# Fitting an antibody to a charged edge of a Roadblock/LAMTOR2 domain

How do you grip a surface that is already comfortable in water? This site, on a Roadblock/LAMTOR2 domain-containing protein from Pseudomonadota, runs from a strand through a loop into a helix, presenting acidic side chains, an arginine and exposed backbone. An antibody Fv that covers those groups has to make up for the water they lose.

All structures and binding outcomes here come from computation, with nothing measured at the bench.

The target sequence: MPVLQELMDLPGVYGAIEFSCTGELGETRGEIEPDFARILAQMCAANMAIYRMQATGWTQLTGQGGFLPERGFALMTLDHVLMGRDGQAVLAHRAQFDYDLAYRRFNAAIEANP

The starting Fv: VH: QVQLTESGPGLVAPSQSLSITCTVSGFSLEDYSIHWVRQPPGKGLEWLVVIFPNGKAYYNSALKSRLSISKDNSKSQVFLKMNSLQTDDTAMYYCARSSFFDYWGQGTTLTVSS VL: DIELTQSPATLSVTPGDSVSLSCRASQSVRFSFHWYQQKSHESPRLLIKYATVRESGIPSRFSGSGSGTDFTLSINSVETEDFGMYFCQQFRSSSSTFGGGTKLEIK

Here is the predicted structure of the unmutated complex.
């Protein structure tokens, strides 16, 4: 996983967190109010768990693999992006966010050891 | 360009109230926290208060009974009020951006004197 | 509240010397810890954020290390422009505190 500051350097990112698979908040960077940061960690862990359950359902429905959320998720709203994977997430301004750069940054260790 | 500018009364009598304004430009108060920090002449820095983008504020526990902070996002202004001033409240008052204070205003001097 | 203790209070050096300034927190602040320089009659300037990350525009002779409770600011080959006050600061959760400062002065 990248050092959390490397995620903060992505275009448009204004906050970053580390979180456990059970939703415990780790390190934080940027302009995240403390109570919100704890809730965000819980929500990101829950998102990963929900997306894993959905991957099982899609596999059964389609007969196809490849739905596991190993590379993470992105929630795009009108003005904001939440992008995360197991262990780390960022909040960003949608207008400035570079999805391809962020994807590569989140997955640099996986890309180096396929 | 990111700028912060403090404005205040300069001289205030004991027992009166302080009201100072931080006017910001080059960024939105919807995206960044603003802190107030003071420095008595010849002394160190004392953190006073933060207001986060969502409007939630956290105060120095020793001073919280005398402090209040508010902001007007549309005017790009943050307002600090301090009640029951005493001579030891004489200091330079700064506003600063973000939890790591990457930008500071030039400060405004408050003298509390009879 | 988390207390930050800076040492030494005053550090007298000759330009060209390398120095280390220490700051200790009364409880862990993990990496939520920052260093500032303040010269006479100026606002403080951010040097190092998150214990180890040099702010843009800060010379490479400045570096930060540590985590948790023990933090160090290092200056390799002090220049005449480096004399002044240095403050450490933490903002782990919902409050912030500063250290008392270290004065770096010419010997």

Numbering is sequential along each chain and follows no antibody scheme. Antibody residues are marked heavy or light, and unmarked residues belong to the target. Each design edits the best one so far, the incumbent.

## The loop around Glu31

The first design combines heavy D31H, F52W and S99T with light V53E. Beforehand, heavy Asp31 grazes Glu31 and His93, heavy Phe52 covers Ile32 through Pro34, heavy Ser99 hydrogen-bonds to Glu31 through its backbone, and light Val53 rests on Gln5. Does the combination favour binding or disfavour it?

It favours predicted binding and becomes the incumbent. Heavy His31 settles against His93, heavy Trp52 extends its coverage to Glu31, heavy Thr99 keeps the backbone bond, and light Glu53 forms a salt bridge with Arg29. Broader packing and better charge matching may outweigh a few contacts lost elsewhere, though no single edit can claim the credit.

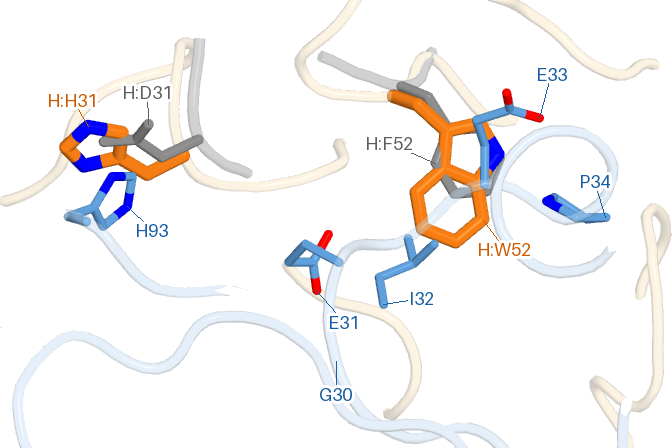
Heavy F52W and D31H beside Glu31 through Pro34 and His93, with old side chains gray, new ones orange and target residues blue. These views use one predicted model apiece and draw its polar contacts as dashes; only those that persist from model to model count as bonds in the text.

Heavy Thr99 holds Glu31 with its backbone, while light Tyr50 lies against Arg29. What should we expect from heavy T99D with light Y50W?

Binding is predicted to suffer. Light Trp50 still meets Arg29, but heavy Asp99, despite bonding to the Gly30 backbone, puts a negative charge beside Glu31. That glutamate loses its bonds to heavy positions 98 and 99, making repulsion a plausible cause.

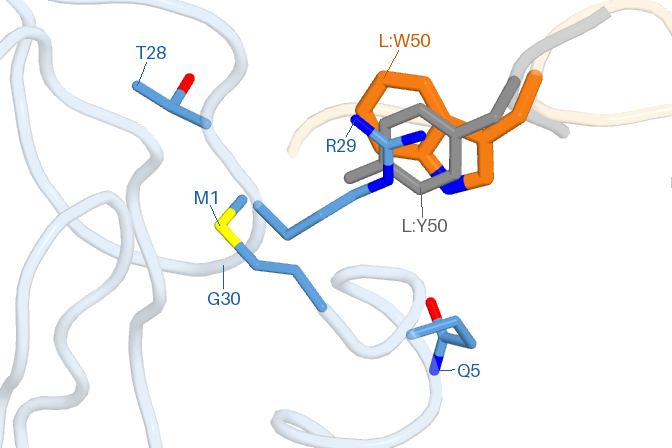
Light Y50W near Gln5, Arg29 and Gly30.

Heavy Ser98 also hydrogen-bonds to Glu31. Is heavy S98L a help, a hindrance or neither?

A hindrance, by the prediction. Leucine touches Glu31 but has no hydroxyl to offer, and the glutamate also loses heavy Tyr32's packing and heavy Thr99's backbone bond. A bulky hydrocarbon probably disrupts this polar pocket.

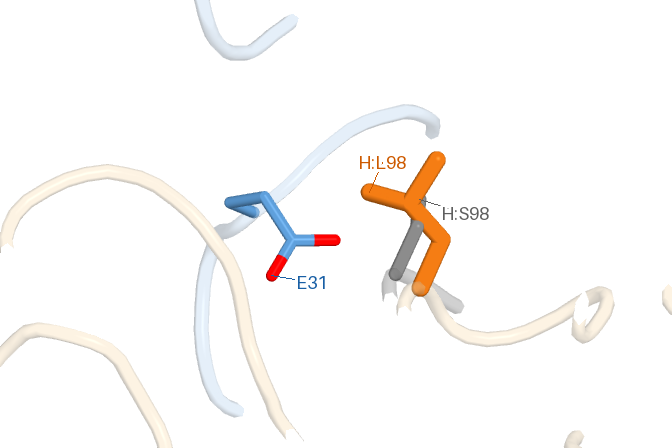
Heavy S98L beside Glu31.

## Where the strand meets the loop

Light Ser32 only brushes Glu27. Would light S32N hurt the antibody's hold?

No, it is expected to help, and the edit is carried forward. The asparagine merely grazes Thr28, while heavy Asn54 and Tyr58 gain packing against Glu33 and the tyrosine loses a bond to Asp35. These shifts don't clearly explain the gain.

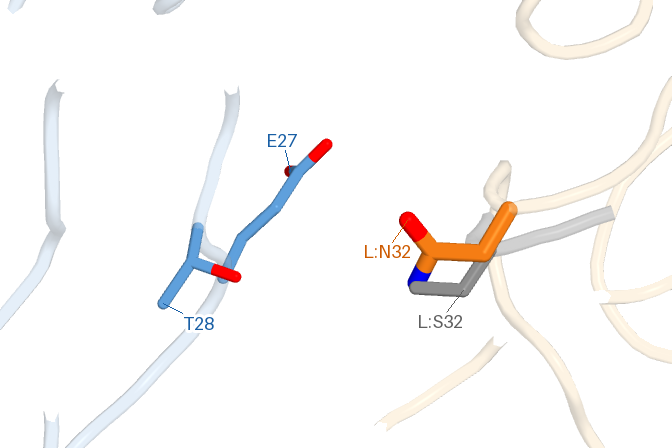
Light S32N beside Glu27 and Thr28.

The next design pairs heavy S98L with light F31K, replacing the serine bonded to Glu31 and a phenylalanine that skims Glu27 and Arg29. Does it retain less affinity than the incumbent?

Yes, its predicted affinity is lower. Light Lys31 finds no lasting partner, and Glu31 again loses two hydrogen bonds. The leucine alone could account for this, so we learn little about the lysine.

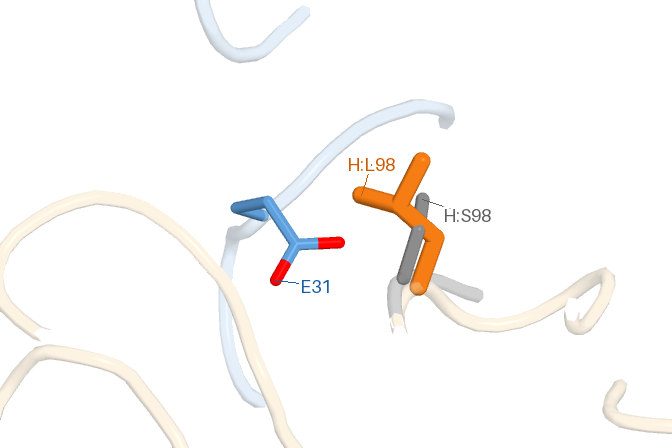
Heavy S98L next to Glu31.

Now take heavy P53A with light F31H, Y50R and S94R. Light Tyr50 leans on Arg29, and the other contacts are faint: heavy Pro53 with Glu31, light Phe31 with Glu27 and Arg29, and light Ser94 with Pro34. Does this design bind more or less tightly?

Less tightly, as modelled. Light Arg94 pairs with Asp35 but approaches Arg38, while light Arg50 sits against Arg29, which loses its bridge to light Glu53. The other two new residues make no steady contact. Like charges may cost more than the new bridge repays.

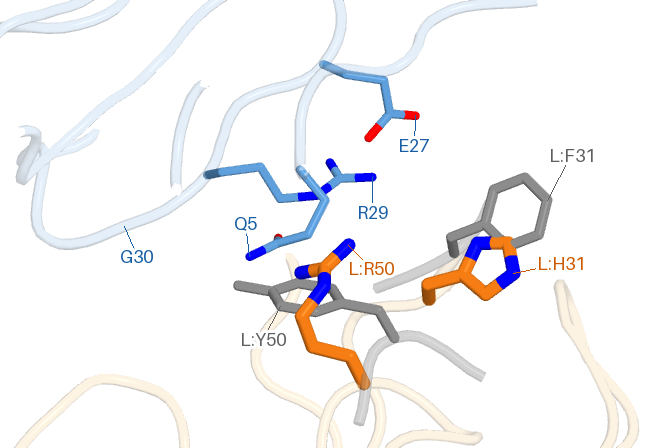
Light Y50R and F31H near Glu27 and Arg29.

With light Asn32 in place, heavy Ser98 still bonds to Glu31. Does heavy S98L alone favour or disfavour binding in this setting?

It disfavours computed binding. The serine's bond and heavy Thr99's backbone bond both disappear again, strengthening the inference that packing cannot replace Glu31's polar partners.

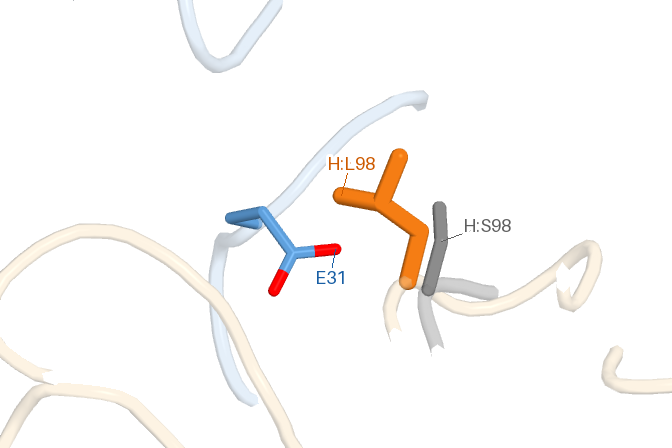
Heavy S98L and the target's Glu31.

## The flanks at Arg29 and Glu33

Heavy Tyr32 rests against Glu31, heavy Asn54 against Glu33 and light Tyr50 against Arg29, while light Phe31 skims the strand. What is the outlook for heavy Y32M and N54L with light F31V and Y50T?

Predicted binding falls far below the incumbent's. Heavy Met32 keeps contact with Glu31, but heavy Leu54 and light Val31 have no steady partners, and light Thr50 hardly reaches Arg29. Removing three aromatic rings probably leaves too little surface against the target.

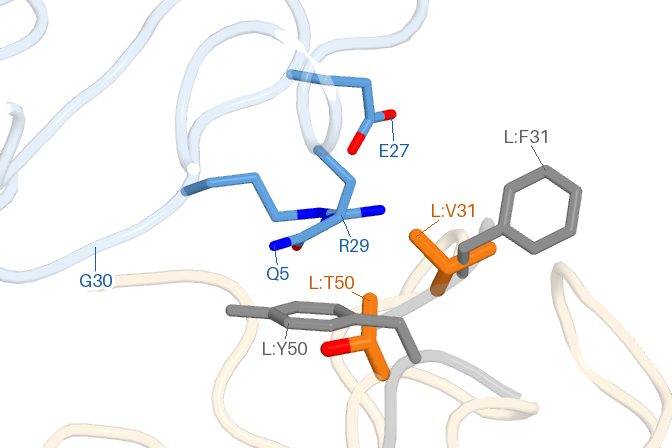
Light Y50T and F31V near Glu27 and Arg29.

Another design combines heavy Y32N, P53T and Y58H with light Y50D. Heavy Tyr32 and Pro53 border Glu31, heavy Tyr58 bonds to Glu33 and covers Pro34, and light Tyr50 meets Arg29. Help, hindrance or neither?

A predicted hindrance. Light Asp50 gains a salt bridge to Arg29, but light Glu53 loses its own, and light Arg30 loses its bridge to Glu27. All three new heavy residues touch weakly at most, so the losses seem to outweigh the gains.

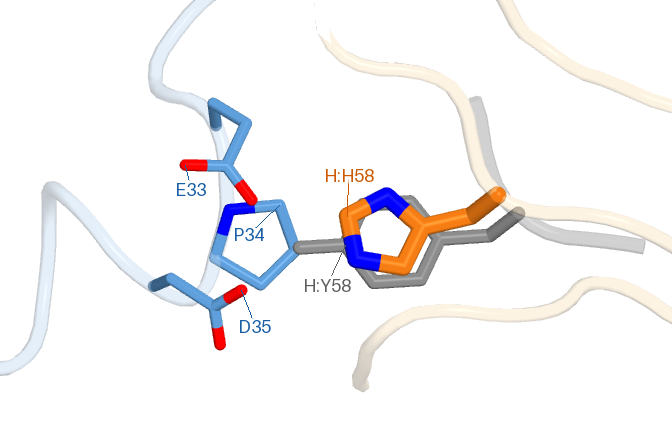
Heavy Y58H beside Glu33, Pro34 and Asp35.

## Behind the contact surface

Heavy Phe101 has no lasting contact with the target. Would heavy F101L hurt?

No, the prediction shows no real effect, and the incumbent stays. Leucine also sits clear of the target, and contacts gained and lost elsewhere may roughly cancel.

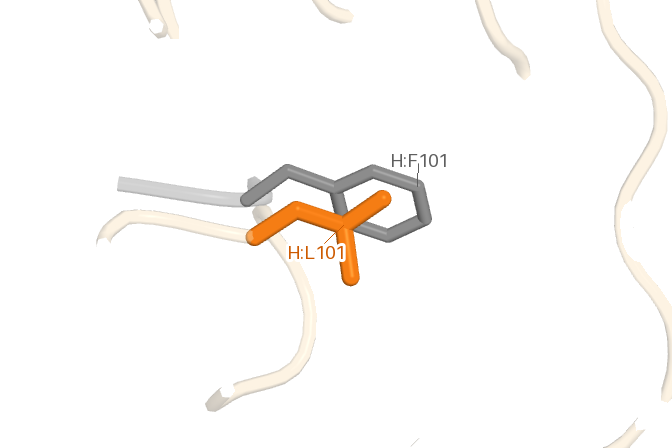
Heavy F101L, with no target residue close enough to draw.

Light Val29 likewise has no steady target partner. Does light V29I leave less affinity than the incumbent has?

Yes, computed affinity drops. Isoleucine stays out of contact, and light Phe31 even gains packing against Glu27, so the contacts don't explain this result.

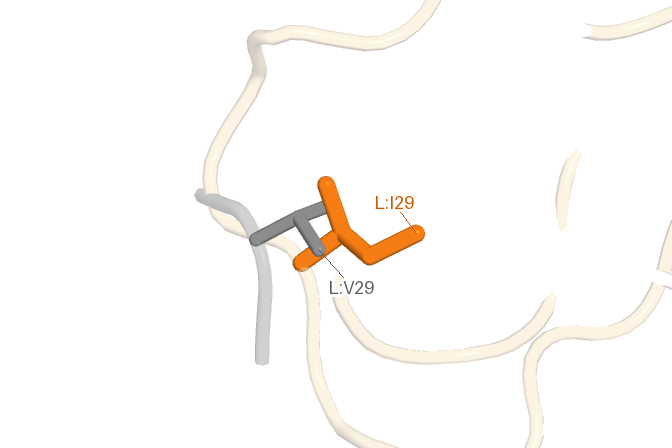
Light V29I, with no target residue within drawing range.

## The helix start and the strand backbone

Heavy Lys56 lies against Glu33 and forms a salt bridge with Asp35, while heavy Tyr58 engages Glu33 and Pro34. Do heavy K56H and Y58L make binding tighter or looser?

Tighter, in the prediction, and both edits are kept. Heavy His56 hydrogen-bonds to Glu33, while heavy Leu58 only brushes Pro34. Elsewhere, heavy Thr99 bonds to the Gly30 backbone, light Arg30 meets Gly26, and the backbone of light Phe31 bonds to Glu27. The pair may let the antibody sit closer along the strand.

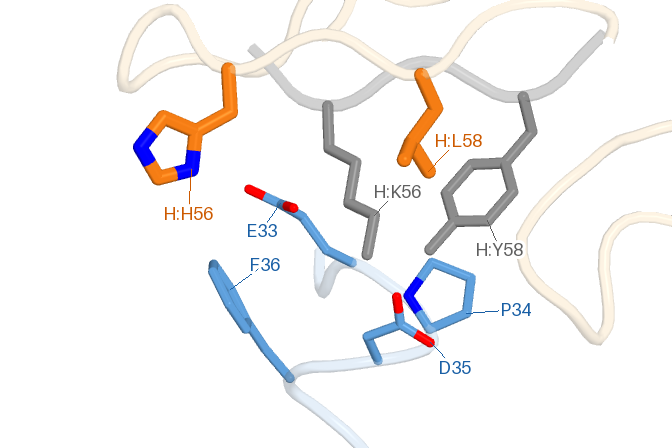
Heavy K56H and Y58L near Glu33, Pro34 and Asp35.

Heavy Pro53 grazes Glu31, and light Phe31 now holds Glu27 through both packing and a backbone bond. How should heavy P53M with light F31K compare?

Binding is expected to improve, making this the incumbent. Heavy Met53 reaches Tyr14, and light Lys31 preserves both contacts with Glu27. Methionine against an aromatic ring is a plausible gain, and lysine may suit the acidic surroundings, but neither edit is tested alone.

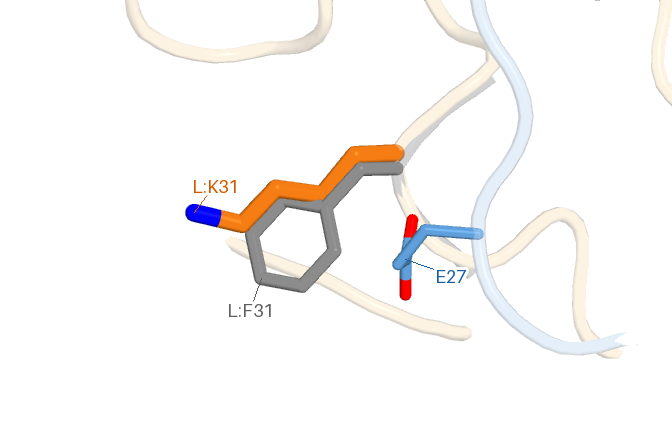
Light F31K beside Glu27.

Light Arg92 hydrogen-bonds to the Gly26 backbone, and light Ser94 skims Pro34 and Asp35. What is the verdict on light R92L with S94T?

They hinder modelled binding. Light Leu92 and Thr94 make only glancing contacts. The Gly26 bond disappears along with those from light Lys31 to Glu27 and light Asn32 to the Thr28 backbone, suggesting that these strand contacts support one another.

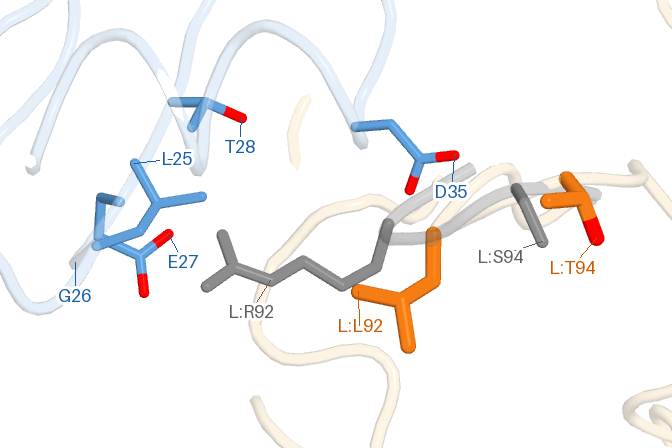
Light R92L and S94T with Gly26 through Thr28 and Asp35.

In this incumbent, heavy Ser98 only grazes Glu31, while light Arg92 holds the Gly26 backbone. Does heavy S98N with light R92K bind more or less tightly?

Far less tightly, the computation says. Heavy Asn98 adds no bond, light Lys92 just brushes Pro34, and the bonds to the Gly26 and Thr28 backbones vanish. Charge alone may not replace arginine's reach and hydrogen-bonding geometry, though the larger residue at heavy position 98 could share the blame.

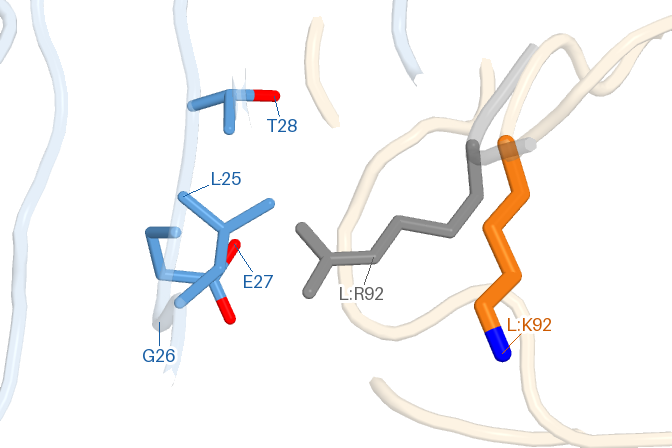
Light R92K near Leu25 through Thr28.

## The whole interface

The best design is the one completed by heavy P53M and light F31K. It also carries heavy D31H, F52W, K56H, Y58L and S99T, plus light S32N and V53E. Its predicted binding is far better than the starting antibody's, and its interface is modelled with confidence.

Its sequence: VH: QVQLTESGPGLVAPSQSLSITCTVSGFSLEHYSIHWVRQPPGKGLEWLVVIWMNGHALYNSALKSRLSISKDNSKSQVFLKMNSLQTDDTAMYYCARSTFFDYWGQGTTLTVSS VL: DIELTQSPATLSVTPGDSVSLSCRASQSVRKNFHWYQQKSHESPRLLIKYATERESGIPSRFSGSGSGTDFTLSINSVETEDFGMYFCQQFRSSSSTFGGGTKLEIK

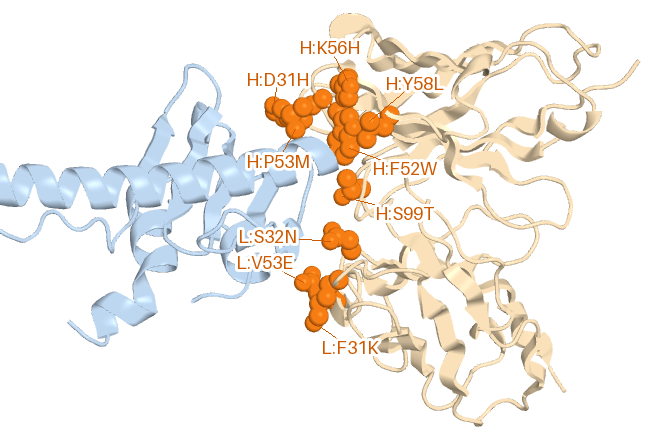
The final complex, with the target pale blue, the antibody pale orange and side chains that differ from the start as orange spheres.

Around Glu31, the predictions favour small polar residues: serines at heavy 33 and 98 and threonine at heavy 99. Larger side chains pack nearby, with heavy Trp52 across the loop, heavy Met53 on Tyr14, heavy His31 on His93 and light Phe91 on Pro34, while heavy His56 gives Glu33 a hydrogen bond.

Along the strand, they favour hydrogen bonds from light Arg92, Lys31 and Asn32, opposite charges from light Arg30 for Glu27 and light Glu53 for Arg29, and light Tyr50's ring against that arginine. Many of these preferences rest on grouped edits and remain tentative.

The predictions argue against leucine at heavy 98, like charges beside Glu31 or Arg29, stripping several aromatic contacts at once, and giving up hydrogen bonds to the strand's backbone.